# Side-chain replacements in a nanobody designed against a HEPN domain protein

The target was a Cthe-2314-like HEPN domain-containing protein from Enterobacteriaceae, and the sequence used may cover only one domain of it. The site was a helical surface where hydrophobic side chains lay among polar and charged ones.

Target sequence: MIKVSEGSEGIQITYREDYARDVFSRAVSLQNAYDTLNLSMEYLKRNTFIPSTFEFEKHYQYHLEHFYLSLFGLIDRCYSLVGKSIMLPDSVIDKIGNIQIIEKRLAENQHYFKLLDALRTLKSNQEGLRNTRNAIAHKNGVTNAHIEALDILGIALDYKSYFPEGFDFDKAEEIIRNGLSARTEKELELIRNTLVLDIENIFNNLEFIYNEVGNIELMDEIKYEY

Starting nanobody (VHH, 121 residues): QVQLQESGGGLVQPGGSLRLSCAASGRTSNISAMSWFRQAPGKEREFVATALRFLGLTFYADSVQGRFTVSRDNAKNTVYLQMNSLKPEDTAVYYCAILGPGSPGLEYNYWGQGTQVTVSS

Modelled complex:
């Protein structure tokens, strides 16, 4: 339990308690986003879902989009954690476009250059996902060849009489679903593993700041205008 | 649904060391943080240290920074507090607490019964 303080002595303790609380809270938020990403991957390894008025490929697309939304949210939370760690106010950290502000602030102090490089590496390694972000936000969502094949097979079921006698639609669907799960597992695990290494690098470069904060006098806290 | 058992408290002279342990049992999957708090007689319970599950991140109260080290063994669901350079003002009952999954408001759901640490000459 962090102590709520009153008066001048409490102000000094409250500042350091508020900083530690805020940084810890943002680290927990980052951990929660990572847990959600892993949960999405558990769903994406399945080749069946609960009964629904929606077909399998719609369920699958839903979870796949949630994986990418969780990934983008996790990247944003890494930036937010760094912004709080360098004592930026919440009004800056929680603002749309905060990435550029945080990077600019880091670039102004040579002690932060390794941390800035770590954040930029995280962003750069995920840069190829910009089209995926646009598809989720502004277009028909995320798709791939297997999801499209399931859509086509679903349409073909309405026209069974045009197919050779004995064509096994259930077998065809099973093959495509299994291919989808295998492809997705391989591709998304690579993305996640890269992400984890990039985040570890960020935290390795945050330890320096946390050691410095433990030695800072109260009079050294000066908010910067942005 | 989660049981916490602290151990390792005792009497020690100023400058001495103690190592506390807290083992979690029951439904222990996805524990977000395992944390130490302390409460001296007549004072409010205060945060001491925490270890997150993710990447082994640790956080400390200013009063113990540099003297105490928290660590976590996820396989054993156990958190440790190595207390060095102990001072009389470290005298308190030390509590283990866990932060469950999805608790961004830092709400600690489970607490141990506490272990006494006394630092006196």
């Amino acid at each position: 339990m962090i102590k709520v303080s009153e008066g001048s002595e409490g102000i000094q303790i409250t500042y350091r308690e508020d900083y530690a609380r805020d940084v810890f809270s943002r680290a927990v938020s980052l951990q929660n986003a990572y847990d959600t990403l892993n949960l999405s991957m558990e769903y994406l390894k399945r080749n069946t879902f609960i009964p629904s008025t929606f077909e399998f490929e719609k369920h699958y697309q839903y979870h796949l989009e949630h994986f990418y939304l969780s990934l983008f949210g996790l990247i944003d939370r890494c930036y937010s954690l760094v912004g709080k760690s360098i004592m930026l106010p919440d009004s800056v950290i929680d603002k749309i476009g905060n990435i550029q502000i945080i990077e600019k602030r880091l670039a102004e102090n040579q002690h932060y250059f390794k941390l800035l490089d770590a954040l930029r590496t995280l962003k750069s390694n995920q840069e190829g996902l910009r089209n995926t972000r646009n598809a989720i936000a502004h277009k028909n969502g995320v798709t791939n060849a297997h999801i499209e094949a399931l859509d086509i097979l679903g349409i073909a079921l309405d026209y069974k009489s045009y197919f050779p006698e004995g064509f096994d639609f259930d077998k065809a669907e099973e093959i495509i679903r299994n291919g989808l799960s295998a492809r997705t597992e391989k591709e998304l695990e690579l993305i996640r593993n890269t992400l984890v290494l990039d985040i570890e690098n960020i935290f390795n470069n945050l330890e320096f700041i946390y050691n410095e904060v433990g030695n800072i006098e109260l009079m050294d806290e000066i908010k910067y205008e942005y | 649904q989660v049981q916490l058992q602290e151990s390792g408290g005792g009497l020690v002279q100023p400058g001495g060391s103690l190592r506390l342990s807290c083992a979690a049992s029951g439904r222990t999957s996805n524990i977000s943080a395992m944390s130490w708090f302390r409460q001296a007689p007549g004072k409010e319970r205060e945060f001491v240290a925490t270890a997150l599950r993710f990447l082994g991140l640790t956080f400390y109260a200013d009063s113990v920074q540099g003297r105490f080290t928290v660590s976590r063994d996820n396989a054993k669901n156990t958190v440790y507090l190595q207390m060095n350079s102990l001072k009389p003002e470290d005298t308190a009952v030390y509590y283990c607490a866990i932060l469950g999954p999805g608790s961004p408001g830092l709400e600690y759901n489970y607490w141990g019964q506490g272990t006494q640490v006394t630092v006196s000459s």

All structures and binding effects described here were predicted by computation rather than measured. Residues were numbered sequentially along each chain, not by an antibody scheme.

In the starting model, CDR2 supplied much of the interface. Binder Phe54 lay against target Leu30, Gln31, Tyr34 and Ile199, while binder Leu52, Leu55, Leu57 and Phe59 covered a largely hydrophobic surface that included target Phe24 and Phe203. Target Gln31 formed backbone hydrogen bonds with binder Ser32, Arg53 and Phe54. CDR3 reached target Phe24, Ser25 and Val28.

A script chose the replacements. Each variant was built on, and compared with, the best design so far, called the incumbent.

## 1. R53S and L57F

The variant with R53S and L57F, both in CDR2, ranked far worse than the starting design, which remained the incumbent. Binder Arg53 had formed a salt bridge with target Asp35, and binder Leu57 had rested on target Phe203. Serine lacks arginine's reach and charge, and phenylalanine needs more room than leucine. Either could have mattered, but the variant could not be placed reliably on the target.

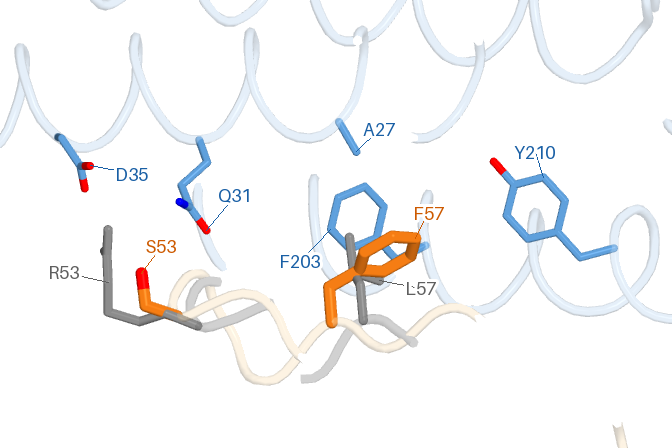
Binder replacements R53S and L57F, with old side chains in gray, new ones in orange, and target Ala27, Gln31, Asp35, Phe203 and Tyr210 in blue. Dashes in these pictures mark polar contacts in a single prediction; the text counts only contacts that most of the models share.

## 2. L52V and L55A

Shortening two CDR2 leucines through L52V and L55A was predicted to weaken binding, and neither replacement was kept. Binder Leu52 had touched target Phe24, Ala27 and Val28, and binder Leu55 had touched target Ile199, Glu200 and Phe203. Smaller side chains probably buried less of this surface, although the new pose was too uncertain to show it.

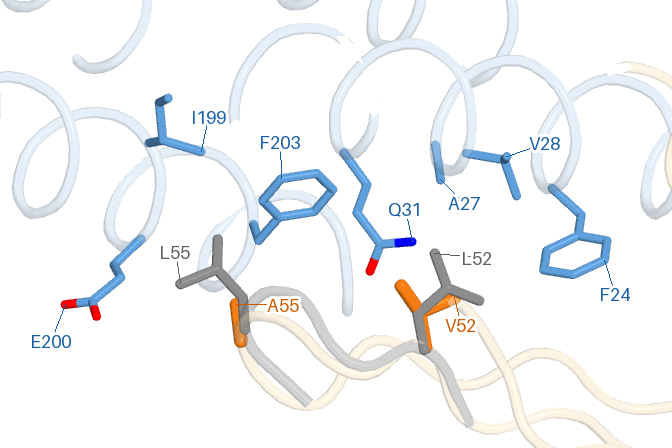
L52V and L55A laid onto the earlier pose, near target Phe24, Ala27, Val28, Ile199, Glu200 and Phe203.

## 3. N30S and L55K

With N30S in CDR1 and L55K in CDR2, the modelled interface improved greatly, and this variant became the incumbent. Binder Asn30 had made no steady contact, and Ser30 only grazed target Asp35. Binder Lys55 gave up leucine's contacts with target Ile199 and Phe203 but stayed against target Glu200 and gained a backbone hydrogen bond to it. A positive side chain plausibly suited that acidic neighbour, though no salt bridge appeared.

The pose also shifted. Binder Ser32 gained a hydrogen bond to target Asn32, binder Arg53 reached target Tyr34, and binder Phe54 reached target Val196, while binder Leu52 left target Ala27 and Val28. Neither replacement could be credited alone.

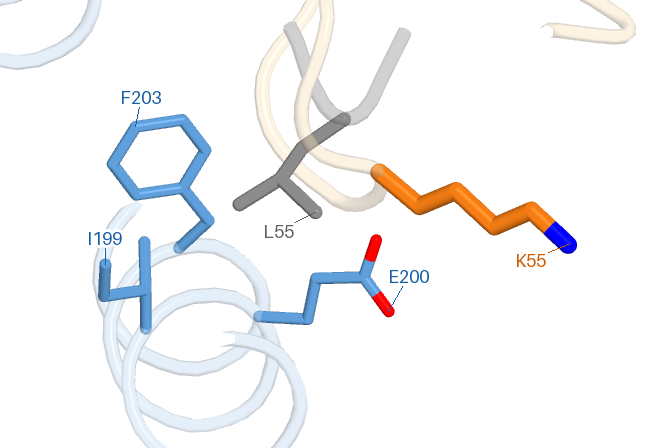
L55K beside target Ile199, Glu200 and Phe203.

## 4. F54V and K55E

The CDR2 pair F54V and K55E was predicted to be very harmful and was discarded. In the incumbent, binder Phe54 spanned target Leu30, Gln31 and Tyr34 on one helix and Val196, Ile199, Glu200 and Phe203 on another. Valine was probably too short to do the same, and glutamate at binder position 55 may have repelled target Glu200. No dependable pose was available to check either idea.

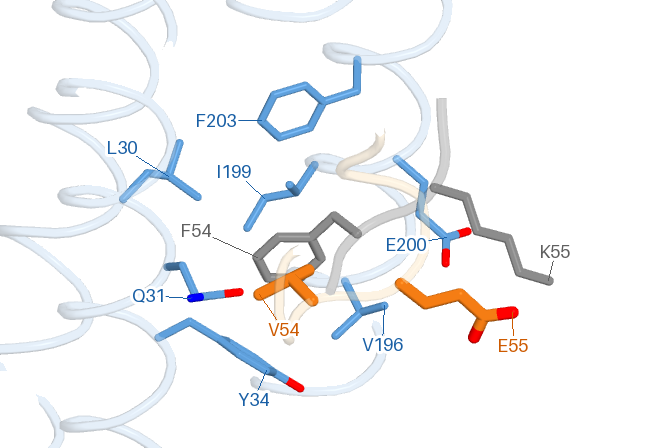
F54V and K55E with target Leu30, Gln31, Tyr34, Val196, Ile199, Glu200 and Phe203.

## 5. S32I and R53K

Combining S32I in CDR1 with R53K in CDR2 gave a variant that ranked far worse, so the incumbent stood. Binder Ile32 touched target Val28 and Gln31 but lost serine's hydrogen bonds to target Gln31 and Asn32. Binder Lys53 kept the salt bridge to target Asp35 yet no longer reached target Tyr34. In the shifted pose, binder Phe54 also lost packing against target Gln31 and Glu200. Conserving the charge apparently did not make up for these losses.

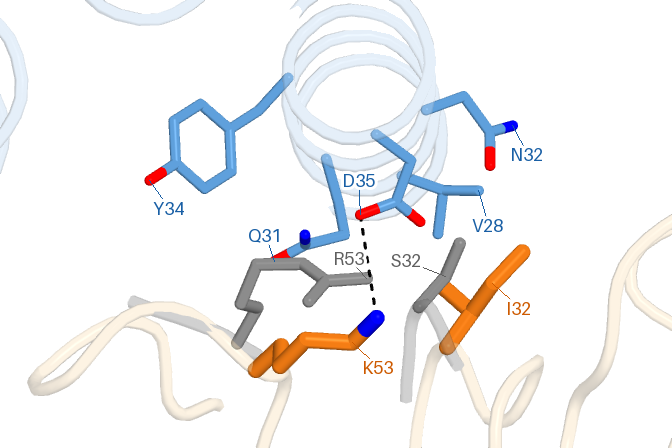
S32I and R53K near target Val28, Gln31, Asn32, Tyr34 and Asp35.

## 6. S29D and G56P

After S29D in CDR1 and G56P in CDR2, the modelled interface deteriorated sharply, and both were dropped. Binder Asp29 lost serine's faint contact with target Asp35, possibly through charge repulsion. Binder Pro56 met target Phe203 and Asn204 more fully than glycine had, but the pose moved and binder Lys55 lost its hydrogen bond to target Glu200. Proline's restricted backbone may have distorted the loop.

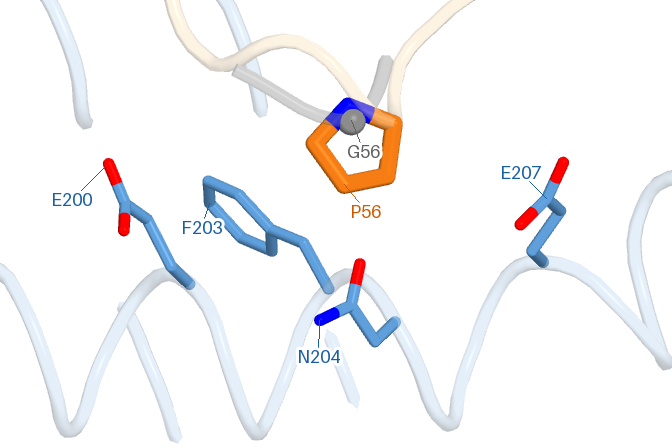
G56P beside target Glu200, Phe203, Asn204 and Glu207.

## 7. L52N and L57E

The variant carrying L52N and L57E in CDR2 was predicted to bind far worse and was set aside. Binder Leu52 had lain against target Phe24 and Gln31, and binder Leu57 against target Phe203 and Leu206. The new contacts could not be assigned with confidence. Polar groups are costly to bury without partners, which may have disfavored asparagine and glutamate on these mostly nonpolar patches.

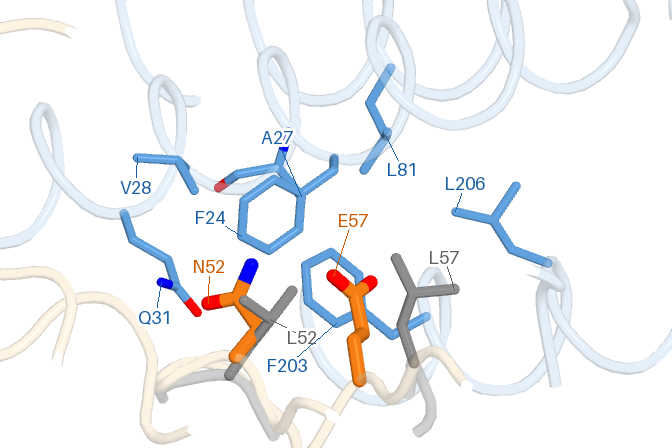
L52N and L57E laid onto the earlier pose, near target Phe24, Gln31, Phe203 and Leu206.

## 8. F54W and Y108V

F54W in CDR2 and Y108V in CDR3 were together predicted to weaken binding greatly, leaving the incumbent in place. Binder Tyr108 had only brushed target Phe24, whereas binder Phe54 had engaged both target helices. A poor fit of the larger tryptophan ring was therefore the likelier cause, but the variant had no trustworthy pose.

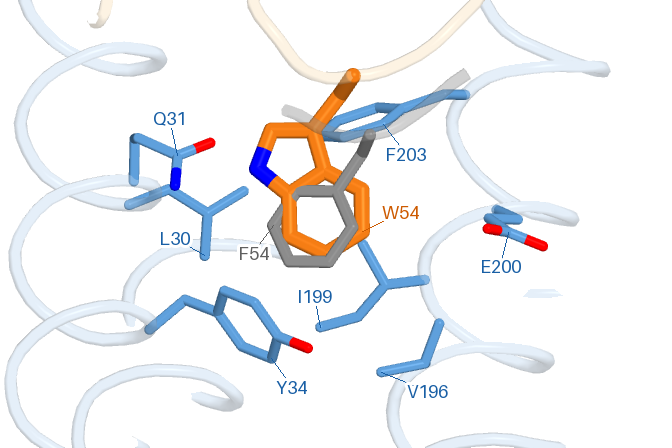
F54W among target Leu30, Gln31, Tyr34, Val196, Ile199, Glu200 and Phe203.

## 9. L52A and F54L

The CDR2 variant with L52A and F54L ranked far worse and was not kept. Its placement was uncertain. Alanine probably could not cover target Phe24 and Gln31 as binder Leu52 had, and leucine lacked the broad, flat ring that binder Phe54 set between the helices. Hydrophobic character alone seemed insufficient.

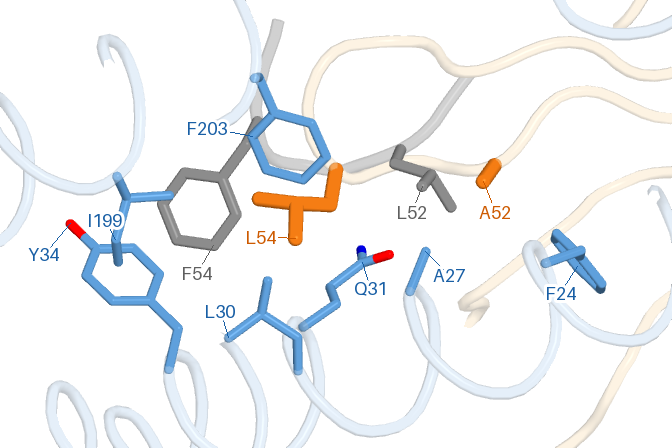
L52A and F54L with target Phe24, Ala27, Leu30, Gln31, Tyr34, Ile199 and Phe203.

## 10. F54Y and K55L

Introducing F54Y and K55L into CDR2 was predicted to be strongly harmful, and the incumbent was retained. Tyrosine added a hydroxyl to a ring whose surroundings had been largely hydrophobic, while the return to leucine removed the positive charge beside target Glu200. Without a reliable model of the complex, both remained possible explanations.

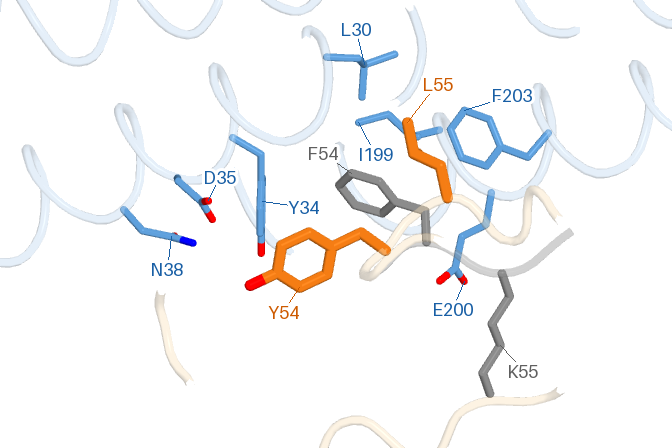
F54Y and K55L laid onto the earlier pose, near target Leu30, Tyr34, Ile199, Glu200 and Phe203.

## 11. F54W and L106F

When F54W was paired with L106F in CDR3, the modelled interface deteriorated severely, and the variant was rejected. Binder Trp54 kept most of phenylalanine's neighbours but lost target Leu30 and the backbone hydrogen bond to target Gln31. Binder Phe106 retained target Ser25 and Val28 but lost target Phe24. The pose shifted, and binder Lys55 came away from target Glu200, suggesting that the added bulk displaced the loops.

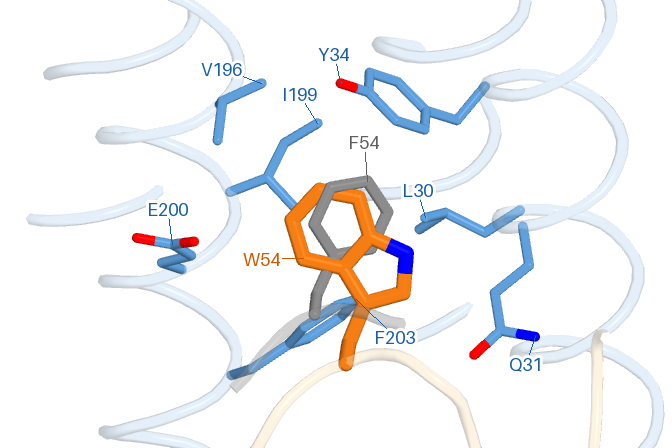
F54W shown with target Leu30, Gln31, Tyr34, Val196, Ile199, Glu200 and Phe203.

## 12. K55G and L106G

With K55G in CDR2 and L106G in CDR3, the nanobody was predicted to bind far worse, so neither was carried forward. Binder Lys55 had engaged target Glu200, and binder Leu106 had covered target Phe24, Ser25 and Val28. Glycine presumably removed that packing and loosened both loops, though no clear binding mode emerged.

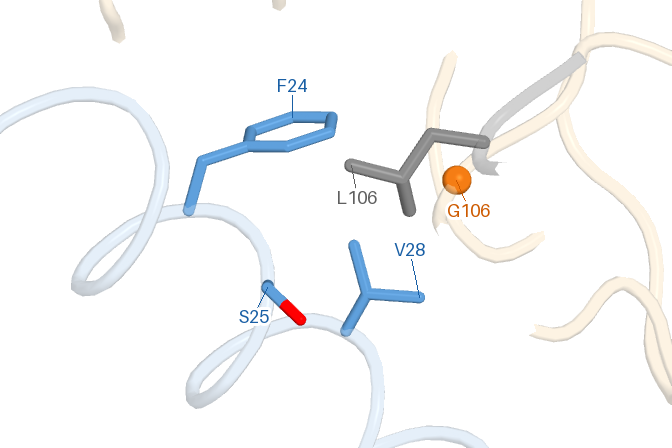
L106G beside target Phe24, Ser25 and Val28.

## 13. F54V and L99V

F54V combined with L99V in CDR3 ranked far worse, and the incumbent was unchanged. Binder Leu99 had contacted target Phe24 and Val28, which valine may have been too short to reach. The pose was again unresolved. The similar outcome of variant 4 pointed to the shared loss of binder Phe54, without isolating it.

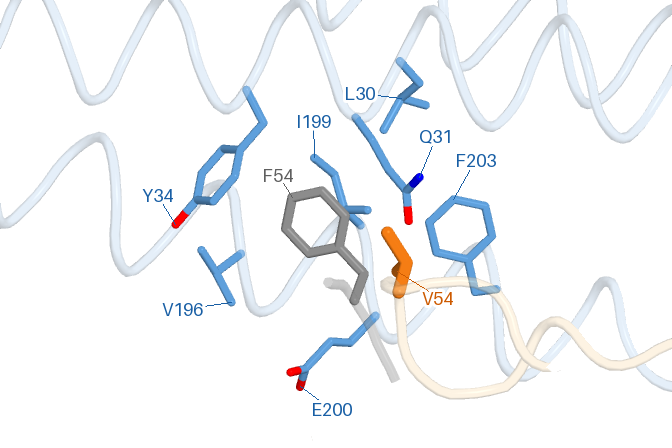
F54V among target Leu30, Gln31, Tyr34, Val196, Ile199, Glu200 and Phe203.

## 14. S29F and G100L

S29F in CDR1 and G100L in CDR3 were predicted to strengthen binding, and this variant became the incumbent. Binder Ser29 had lightly touched target Asp35, whereas Phe29 made no steady contact, and neither did binder Gly100 or Leu100. Elsewhere, binder Ser30 gained a hydrogen bond to target Asp35 as binder Arg53 lost its salt bridge there. Binder Ser32 lost its bond to target Asn32, and binder Thr50 left target Phe24. These contacts did not explain the gain; an indirect effect on loop shape was one possibility.

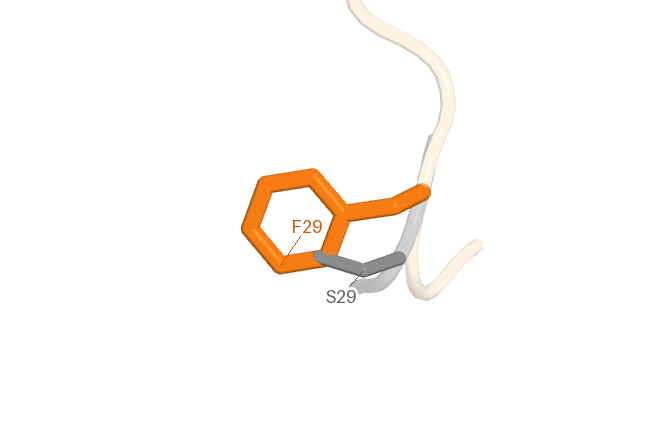
S29F in the binder, with no target residue close enough to be drawn.

## 15. S32G and L57R

The variant with S32G in CDR1 and L57R in CDR2 ranked far worse than the new incumbent and was discarded. Binder Gly32 kept the backbone hydrogen bond to target Gln31 but lost serine's additional bond to it. Binder Arg57 stayed on target Phe203, left Leu206, and gained a hydrogen bond to target Asn204 and a salt bridge with target Glu207. However, the pose changed: binder Phe37 and Arg45 met target Glu17, while binder Ala33 and Leu52 left target Phe24. The new polar contacts apparently did not offset what was lost.

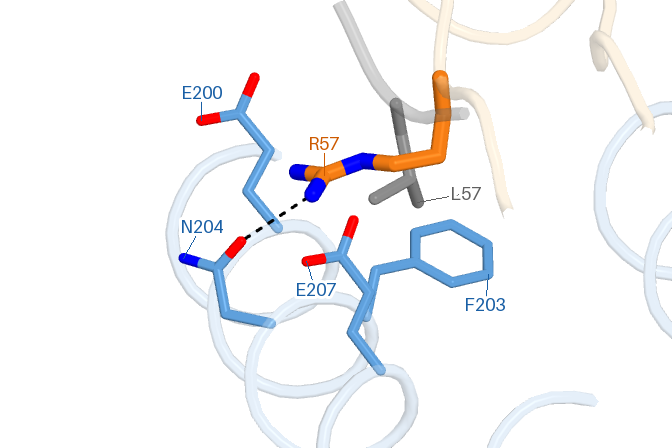
L57R with the old binder laid onto the new pose, near target Glu200, Phe203, Asn204 and Glu207.

## 16. R53F and K55H

The CDR2 replacements R53F and K55H were predicted to weaken binding substantially and were not adopted. Binder Phe53 preserved arginine's contacts with target Gln31 and Tyr34. Binder His55 lost target Glu200 and only skimmed target Phe203 and Asn204, and in the altered pose binder Leu57 left target Leu206. Removing positive charge from a loop facing acidic residues may also have contributed.

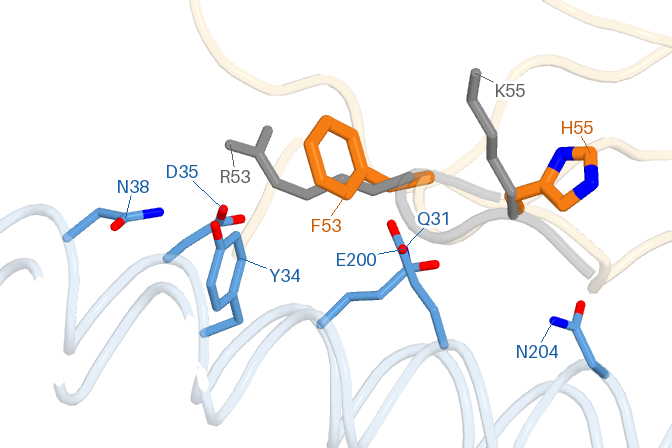
R53F and K55H near target Gln31, Tyr34, Asp35, Asn38, Glu200 and Asn204.

## 17. S30N and K55L

Restoring two starting residues through S30N and K55L made the modelled interface deteriorate greatly, so the incumbent stayed. Binder Asn30 lost serine's hydrogen bond to target Asp35. Binder Leu55 touched target Ile199 and Glu200 but lacked lysine's backbone hydrogen bond. As the pose shifted, binder Arg53 regained its salt bridge, but binder Phe54 lost target Val196, Glu200 and Phe203. Together with variant 3, this suggested that binder Ser30, Lys55 or both helped seat the ring.

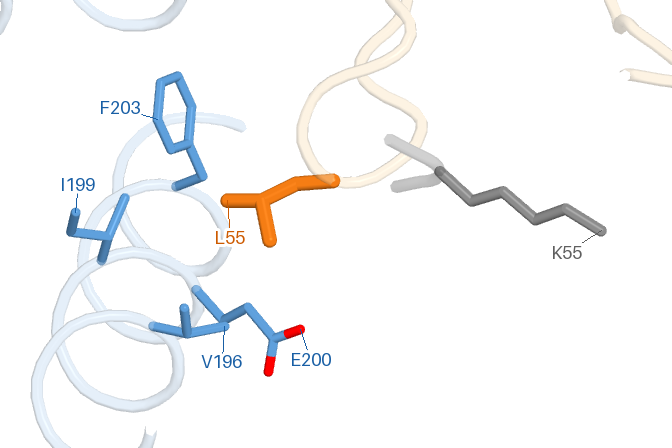
K55L with the old binder laid onto the new pose, near target Val196, Ile199, Glu200 and Phe203.

## The final design and what the predictions favored

Variant 14 was the best design overall. It carried S29F, N30S, L55K and G100L, ranked far better than the start, and had a confidently predicted interface.

Final sequence: QVQLQESGGGLVQPGGSLRLSCAASGRTFSISAMSWFRQAPGKEREFVATALRFKGLTFYADSVQGRFTVSRDNAKNTVYLQMNSLKPEDTAVYYCAILLPGSPGLEYNYWGQGTQVTVSS

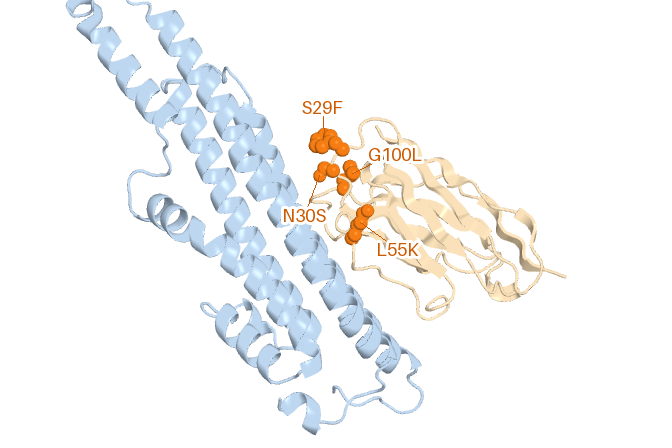
The whole final complex, with the target in pale blue, the binder in pale orange and the side chains that differ from the start as orange spheres.

Because replacements always came in pairs, preferences at single positions were inferences. The predictions favored phenylalanine at binder position 54, bridging the target helices that bear Tyr34 and Ile199. Every variant with valine, leucine, tyrosine or tryptophan there ranked far worse.

Around that ring, they favored serine at binder position 30 and lysine at 55, facing target Asp35 and Glu200, with binder Ser32 and Arg53 hydrogen-bonded to target Gln31. Leucine suited binder positions 52, 99 and 106 around target Phe24, and position 57 against target Phe203 and Leu206. Binder Phe59 and the salt bridge from binder Asp62 to target Arg16 also belonged to the interface but were never varied. Binder Phe29 and Leu100 were favored as a pair despite making no steady contact.

The predictions disfavored shrinking the contacting leucines or making them polar, placing proline at binder position 56, and gaining a salt bridge at the expense of existing packing. Overall, they favored a closely fitted CDR2 phenylalanine, supported by leucines on the hydrophobic patches and by hydrogen-bonding or positive side chains beside target Asp35 and Glu200.